User: The target is a 4Fe-4S dicluster domain-containing protein from Paracoccus, possibly just one domain of it, and the binder is an antibody Fv.
Target sequence: MALVIQSQCIDVKDGICTASCPVDCIYEGERMFYIHPTECIECGMCESICPVDAIRYEDELDAANAVFARINREVFLNDAGILDEPGGWSRAMTPRRDHPDLPVPARPPVQANQRRR
Starting Fv: VH: QVQLVQSGAEVKKPGASVKVSCKASGYTFTYVFIHWVRQAPGQGLEWMGTINFKTGKTNYAQKFQGRVSMTRDTSTSTVYMELSSLRYEDTAVYYCARTPDFDYDSDSGKAYLSLAYWGQGTLVTVSS VL: QSVLTQPASVSGSPGQSITISCTGTSSDDRLLHLASWYQQHPGKAPKLMIYEATKRPSGVSSRFSGSKSGNTASLTISGLQAEDEADYYCFSLAGDGQFVFGGGTKLTVL

Folding the sequences together gives this model.
């Protein structure tokens, strides 16, 4: 059972977890990091070190965060619905596109050309 | 220099519990892990578990799950390992060991998965 | 569950080179690049000699080197000296997420 990054990581992206992962299974997204569900060896180092307490074992998620088990997995599905295995994350990789079901920011950015619509 | 000083030897009866302390000196802990490792007389080293000193979160060896508890006191730079329901085969020297400082700002690899500093060991004898 | 297998003993003469093996299962081979090696003299705490399979901490003699091939990590000691006589342990994170020591190897210098 893998570890799962939850909502506390959204728009924080501390990133210390990536340095702690012995198999480099934690991948950068735009607003959060994601743990690959089958590359993870369940060692718990990332949970132990996260400063915002964003990481839990999948079976320890509360009801409010249960969706993140799906979110962490689905960000790695290809167009055919097959789980990609990228083989490990490095800082040289560009951030992946976030999962579409991430909650909207509490205060969306103000843009000069998007006035009150 | 980092130094780890452990509490003194203990003699316990089967069924009792023991709590061993490990105090760091030399500088303040930040991102470090403290492991507990034991060694029965004439035997090899056996990993018992680890605690993140900053967060207090623990990971225990499966063999000891349910019998071991690791805690820390940040104000005294001290970690503790408590082993309950002691058996004769728990007679061993118990070591605390510390990882190098964890440096997440560099590409220095996974040095934190090694045991750079060791306490002097604490003999725990379980006898009736 | 996870086991790192080391020979029970090895021996060599002063000036020779010896190698101590540490073999995991196939599920461990992607992790043995993280293995570390410890020297333990009788009555003393272990001392870190090699980390990340090949790296030597400051203050450890260059006579000690480490390597990894497949699911085997190796410690090589060149130019054997009498003070090298000790027990040696490998240590690694295993594929089940548990840390594990090898069974240990007694090095005798003849």
């Amino acid at each position: 059972m893998a570890l799962v990054i939850q909502s506390q990581c959204i728009d924080v992206k501390d990133g210390i977890c990536t340095a702690s992962c012995p198999v480099d299974c934690i991948y950068e997204g735009e607003r959060m990091f994601y743990i690959h569900p089958t590359e993870c060896i369940e060692c718990g180092m990332c949970e132990s070190i996260c400063p915002v307490d964003a990481i839990r074992y999948e079976d320890e998620l509360d009801a409010a965060n249960a969706v993140f088990a799906r979110i962490n997995r689905e960000v790695f599905l290809n167009d055919a619905g097959i789980l990609d295995e990228p083989g490990g994350w490095s800082r040289a990789m560009t951030p992946r596109r976030d999962h579409p079901d991430l909650p909207v920011p509490a205060r969306p950015p103000v843009q000069a050309n998007q006035r009150r619509r | 220099q980092v130094q780890l000083v452990q509490s003194g030897a203990e003699v316990k009866k089967p069924g009792a519990s023991v709590k061993v302390s490990c105090k760091a000196s030399g500088y303040t802990f930040t991102y470090v892990f403290i492991h507990w490792v034991r060694q029965a007389p004439g035997q090899g080293l056996e990993w018992m578990g680890t605690i993140n000193f900053k967060t207090g979160k623990t990971n225990y060896a499966q063999k000891f799950q349910g019998r071991v508890s690791m805690t820390r006191d940040t104000s005294t730079s001290t970690v503790y390992m408590e082993l309950s329901s002691l058996r004769y085969e728990d007679t061993a020297v118990y070591y605390c060991a510390r990882t190098p400082d964890f440096d997440y700002d560099s590409d220095s690899g996974k040095a934190y998965l090694s045991l750079a500093y060791w306490g002097q060991g604490t003999l725990v004898t379980v006898s009736s | 569950q996870s086991v790192l297998t080391q020979p029970a003993s090895v021996s060599g003469s002063p000036g020779q080179s010896i190698t101590i093996s540490c073999t995991g299962t196939s599920s461990d081979d992607r992790l043995l690049h993280l293995a570390s090696w410890y020297q333990q003299h009788p009555g003393k705490a272990p001392k870190l000699m090699i980390y990340e399979a090949t790296k030597r901490p400051s203050g450890v003699s260059s006579r000690f080197s480490g390597s990894k091939s497949g699911n085997t990590a190796s410690l090589t000691i060149s130019g054997l000296q009498a003070e090298d006589e000790a027990d040696y342990y490998c240590f690694s994170l295993a594929g089940d997420g548990q840390f594990v020591f090898g069974g240990g190897t007694k090095l005798t210098v003849l």
Where does the Fv sit?

Advisor: It covers target Ile16 to Asp24 and Ile41 to Asp53, a mix of short helices and loops, and reaches Arg91. All structures and binding outcomes here are predictions, with no experiments behind them. Numbering is sequential along each chain. Binder residues carry HC or LC, for heavy or light chain; the rest are the target's.

User: LC Leu93 rests against Pro22, Ile41 and Cys43. Where does LC L93E stand relative to the starting design?

Advisor: Far behind in predicted binding. No reliable pose emerges, probably because a carboxylate is costly to bury against this nonpolar patch.

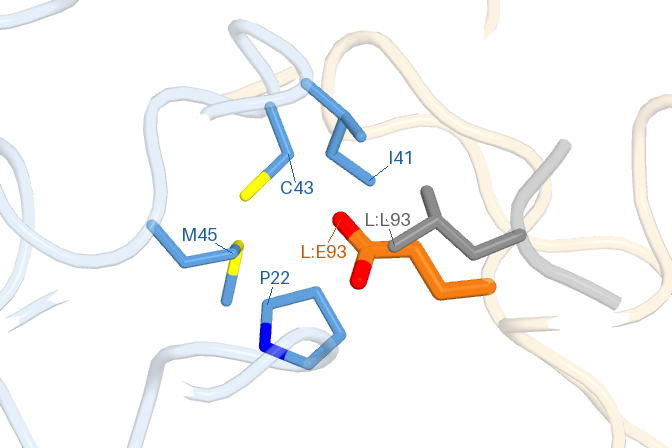
LC L93E near Pro22, Ile41, Cys43 and Met45, with the old side chain gray, the new one orange and target residues blue. Each close-up shows one of several predicted models, with close polar atoms joined by dashes; the discussion ignores those that don't recur across predictions.

User: HC Phe33 contacts Met45 and Ile49. What would you expect from HC F33L?

Advisor: Expect stronger binding, probably; this becomes the current lead. Leucine keeps Ile49 but leaves Met45, and the pose shifts. HC Tyr31 and HC Lys54 reach Pro51, while several Ser48 contacts disappear. The smaller side chain may let the Fv settle more comfortably.

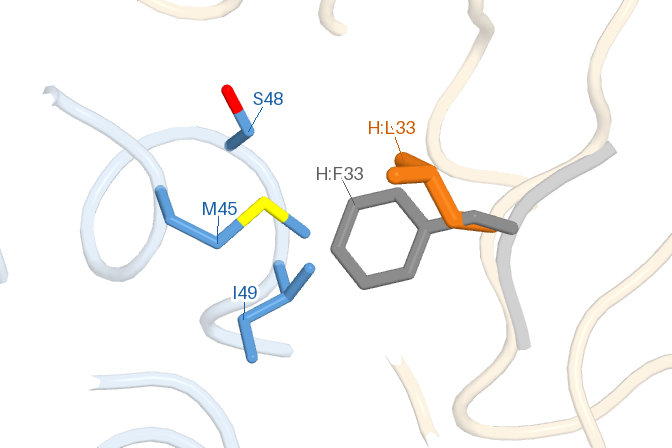
HC F33L near Met45, Ser48 and Ile49, with the old binder laid onto the new pose.

User: LC Leu34 lies against Pro22. With LC L34F, is binding tightened or loosened?

Advisor: Greatly loosened, by the look of the prediction. The Fv has no dependable placement, perhaps because the ring needs more room than exists beside Pro22.

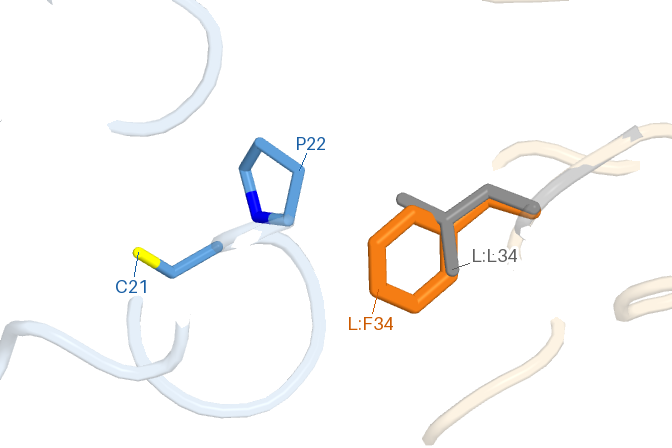
LC L34F near Cys21 and Pro22, laid onto the earlier design's pose.

User: HC Tyr104 touches Gly15, Phe33, Trp89 and Arg115, and hydrogen-bonds to Glu28 and, through its backbone, Arg91. LC Leu93 now contacts Cys43 and Met45. Where does HC Y104R/LC L93F stand?

Advisor: Far behind the current lead in predicted binding, with the pose uncertain. Arginine might be repelled by nearby target arginines, or phenylalanine might crowd its patch; the paired substitutions can't be separated.

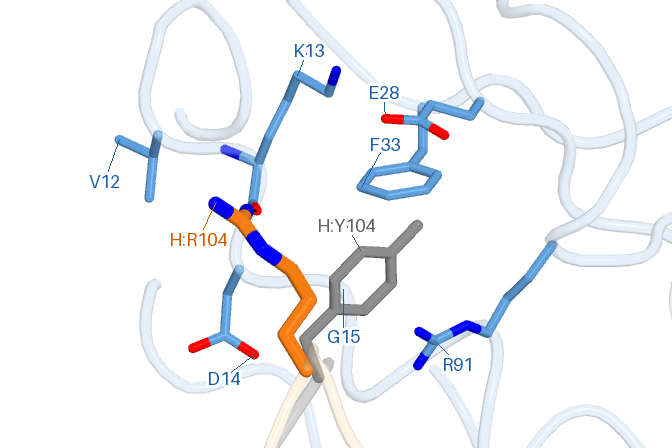
HC Y104R near Asp14, Gly15, Glu28, Phe33 and Arg91.

User: HC Phe102 covers Gly15, Ile16 and Ala19. What would you expect from HC F102L?

Advisor: Expect much weaker binding, likely. No convincing complex is modelled. Leucine is also hydrophobic, so the ring's broad, flat shape seems to matter here.

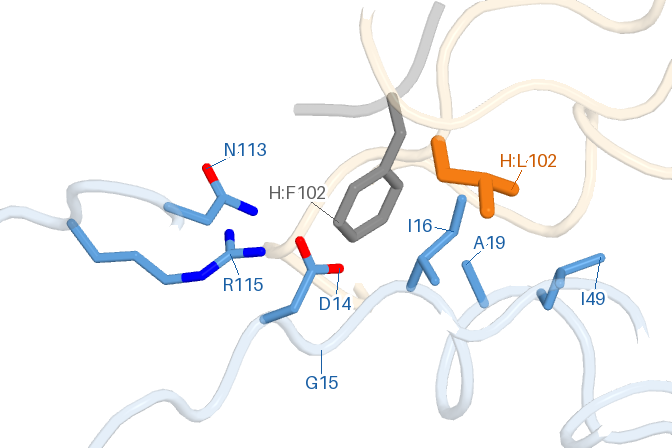
HC F102L near Gly15, Ile16 and Ala19, laid onto the earlier design's pose.

User: HC Ser106 only grazes Arg91. Does HC S106L tighten or loosen binding?

Advisor: It is predicted to loosen it sharply, leaving no trustworthy pose. So slight a contact doesn't explain that; an effect on the loop's shape is possible.

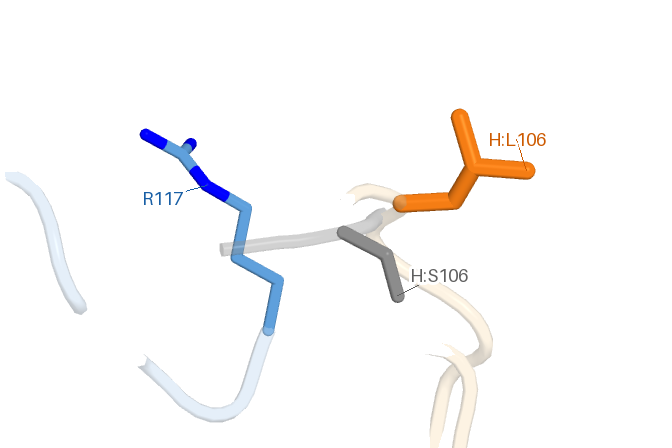
HC S106L near Arg117.

User: LC Asp96 makes a backbone-to-backbone hydrogen bond with Cys43 and also hydrogen-bonds to Tyr57. Where does LC D96R stand?

Advisor: Ahead in predicted binding, so it is carried forward. The backbone pairing extends to Glu42, while arginine lies against Tyr57 and forms a salt bridge with Glu60. A positive charge plausibly suits this acidic corner better than a negative one.

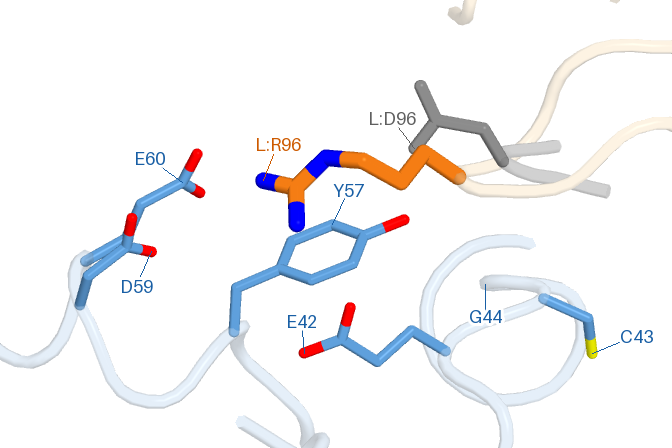
LC D96R near Glu42, Cys43, Tyr57, Asp59 and Glu60.

User: Neither HC Asp107 nor HC Ala111 has a lasting target contact in the current lead. What would you expect from HC D107Y/A111N?

Advisor: Stronger binding is expected, and both substitutions are kept. Tyrosine meets Arg91 and Arg115, while asparagine still makes no persistent contact. Aromatic rings pack well against arginine, but neither change appears alone, so the credit stays unassigned.

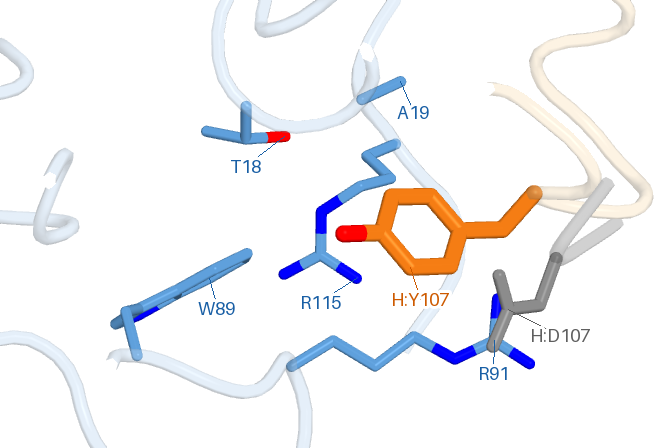
HC D107Y near Thr18, Ala19, Arg91 and Arg115.

User: LC Leu34 still contacts Pro22. With LC L34S, is binding tightened or loosened?

Advisor: Seemingly neither, in the prediction, so leucine stays. Serine hardly reaches Pro22, but LC His33 now contacts it, perhaps compensating. This position appears to tolerate shrinking better than added bulk.

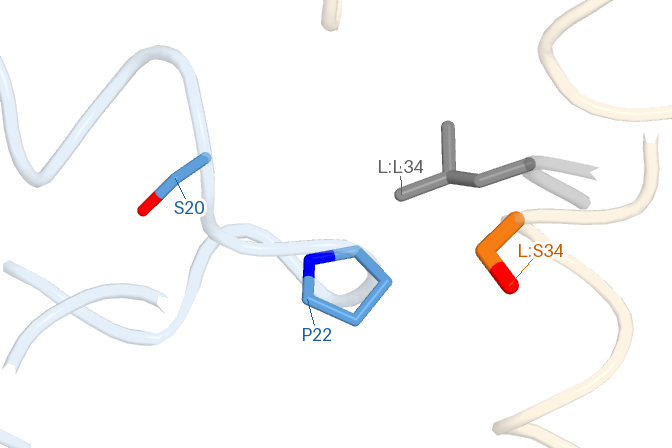
LC L34S near Ser20 and Pro22.

User: HC Leu113 sits against Met45. Where does HC L113M stand?

Advisor: Level in predicted binding, and the current lead is unchanged. Methionine keeps Met45 and adds Ser20, while LC Arg96 loses its backbone hydrogen bond to Tyr57. Either hydrophobic side chain seems adequate.

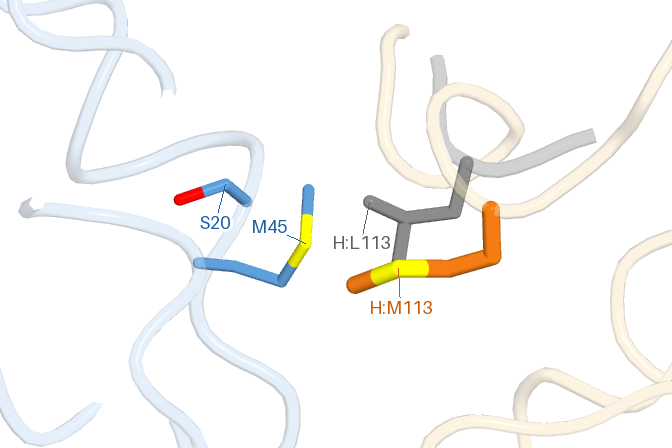
HC L113M near Ser20 and Met45.

User: LC Arg30 lies on Val23 and Ile41. LC Arg96 pairs its backbone with Glu42 and Cys43, contacts Tyr57, and now forms salt bridges with Glu42, Asp59 and Glu60. What would you expect from LC R30K/R96Y?

Advisor: Expect far weaker binding, likely. Lysine holds only Val23. Tyrosine still touches Tyr57 and hydrogen-bonds to Glu42, but the salt bridges and Cys43 pairing vanish. Losing the charge is a plausible cause, though the lysine may contribute.

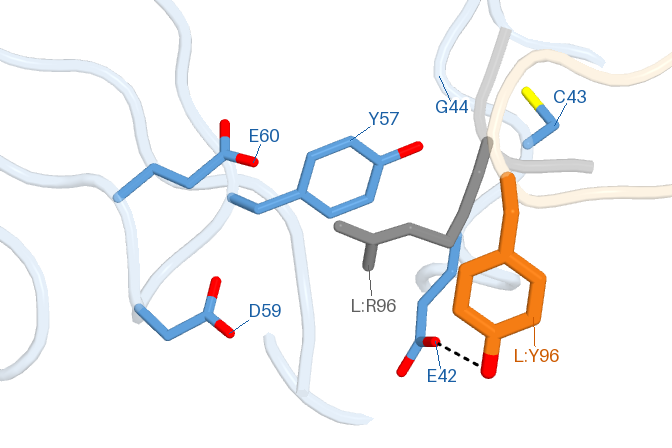
LC R96Y near Glu42, Cys43, Tyr57, Asp59 and Glu60.

User: HC Tyr31 contacts Ile16 and Pro51. Is binding tightened or loosened by HC Y31F?

Advisor: Neither, as modelled, so tyrosine remains. Phenylalanine retains Pro51 and gives up Ile16. The hydroxyl appears dispensable in this design.

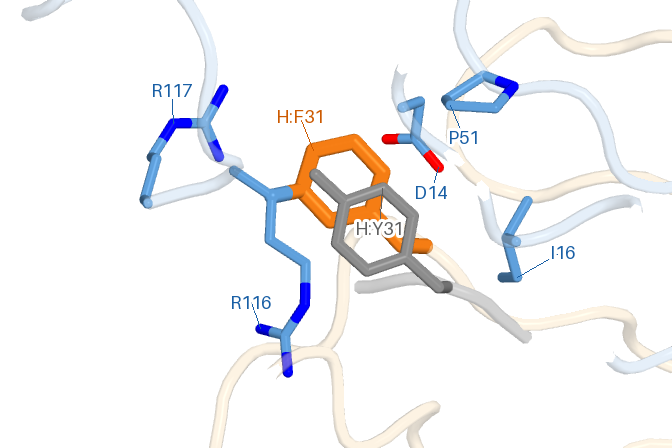
HC Y31F near Asp14, Ile16 and Pro51.

User: HC Leu33 now touches Ser48 and Ile49. Where does HC L33F stand?

Advisor: Behind in predicted binding, so leucine is retained. The ring adds Met45, but the pose shifts and HC Tyr31 and HC Thr55 lose Pro51. This mirrors the earlier round here, suggesting that the smaller residue lets its neighbors reach Pro51.

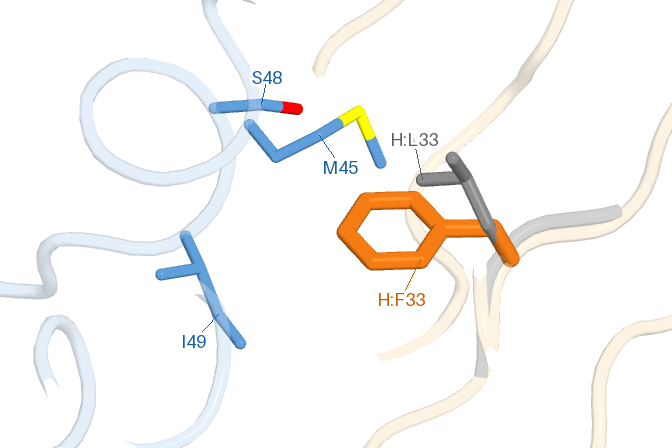
HC L33F near Met45, Ser48 and Ile49, with the old binder laid onto the new pose.

User: HC Lys110 touches Ala19 and forms a salt bridge with Asp24. What would you expect from HC K110R?

Advisor: Expect roughly unchanged binding, and lysine stays. Arginine preserves the salt bridge and trades Ala19 for a hydrogen bond to the Cys21 backbone. Either positive side chain seems to serve.

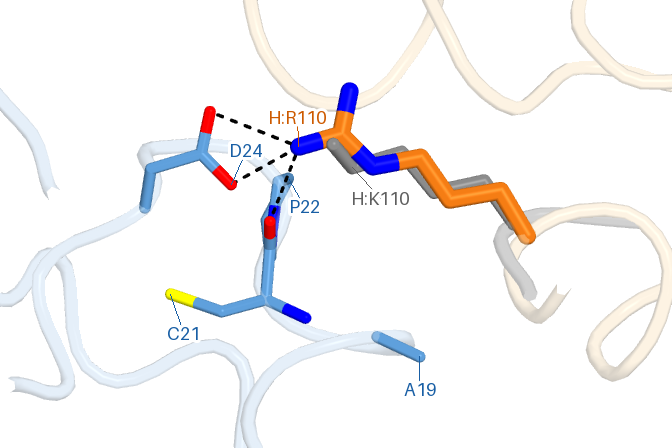
HC K110R near Ala19, Cys21 and Asp24.

User: HC Tyr104 now hydrogen-bonds to Asp14 and rests on Asp14, Ile16 and Asn113. With HC Y104W, is binding tightened or loosened?

Advisor: Tightened, by the look of the prediction, making this the current lead. Tryptophan spans Asp14, Gly15 and Ile16, while HC Tyr31 takes over hydrogen bonding to Asp14 and HC Tyr107 gains a hydrogen bond to Thr18. The wider ring probably covers this loop better.

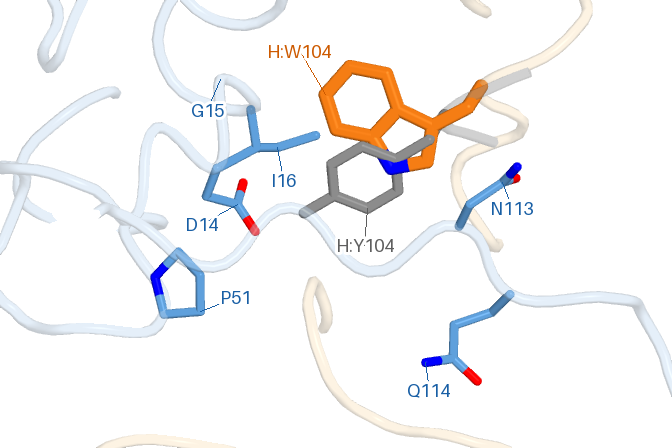
HC Y104W near Asp14, Gly15, Ile16 and Asn113.

User: Which design is best overall?

Advisor: The one carrying HC F33L/Y104W/D107Y/A111N and LC D96R. Its predicted binding is far better than the starting design's, and its interface is modelled with confidence.
Final Fv: VH: QVQLVQSGAEVKKPGASVKVSCKASGYTFTYVLIHWVRQAPGQGLEWMGTINFKTGKTNYAQKFQGRVSMTRDTSTSTVYMELSSLRYEDTAVYYCARTPDFDWDSYSGKNYLSLAYWGQGTLVTVSS VL: QSVLTQPASVSGSPGQSITISCTGTSSDDRLLHLASWYQQHPGKAPKLMIYEATKRPSGVSSRFSGSKSGNTASLTISGLQAEDEADYYCFSLAGRGQFVFGGGTKLTVL

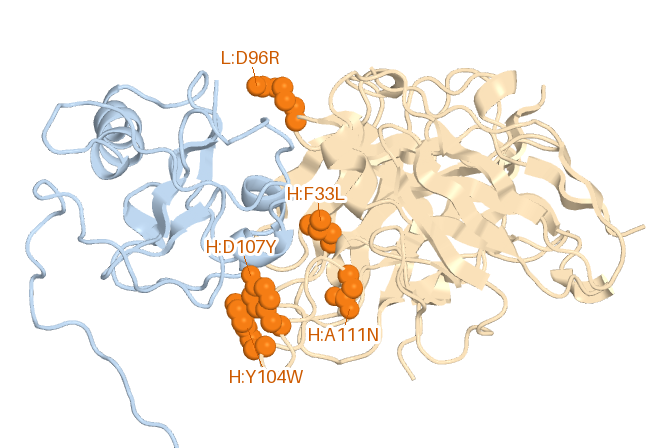
The final complex, with the target pale blue, the binder pale orange and side chains that differ from the start as orange spheres.

User: What does this target want from a binder?

Advisor: The predictions favor aromatic rings over the stretch from Asp14 to Ala19: phenylalanine at HC 102 and tryptophan at HC 104. Tyrosine at HC 107 fits beside Arg91, though its benefit is seen only together with HC Asn111.

They favor positive charge facing the acidic residues: arginine at LC 96 for Glu42, Asp59 and Glu60, and lysine or arginine at HC 110 for Asp24. Around Met45 and Ile49 they favor medium-sized hydrophobic side chains, with leucine at HC 33 and LC 93, and leucine or methionine at HC 113.

They disfavor phenylalanine at HC 33 or LC 34, glutamate at LC 93, and leucine at HC 102 or HC 106. HC Y104R/LC L93F and LC R30K/R96Y are also best avoided, though each is judged only as a pair.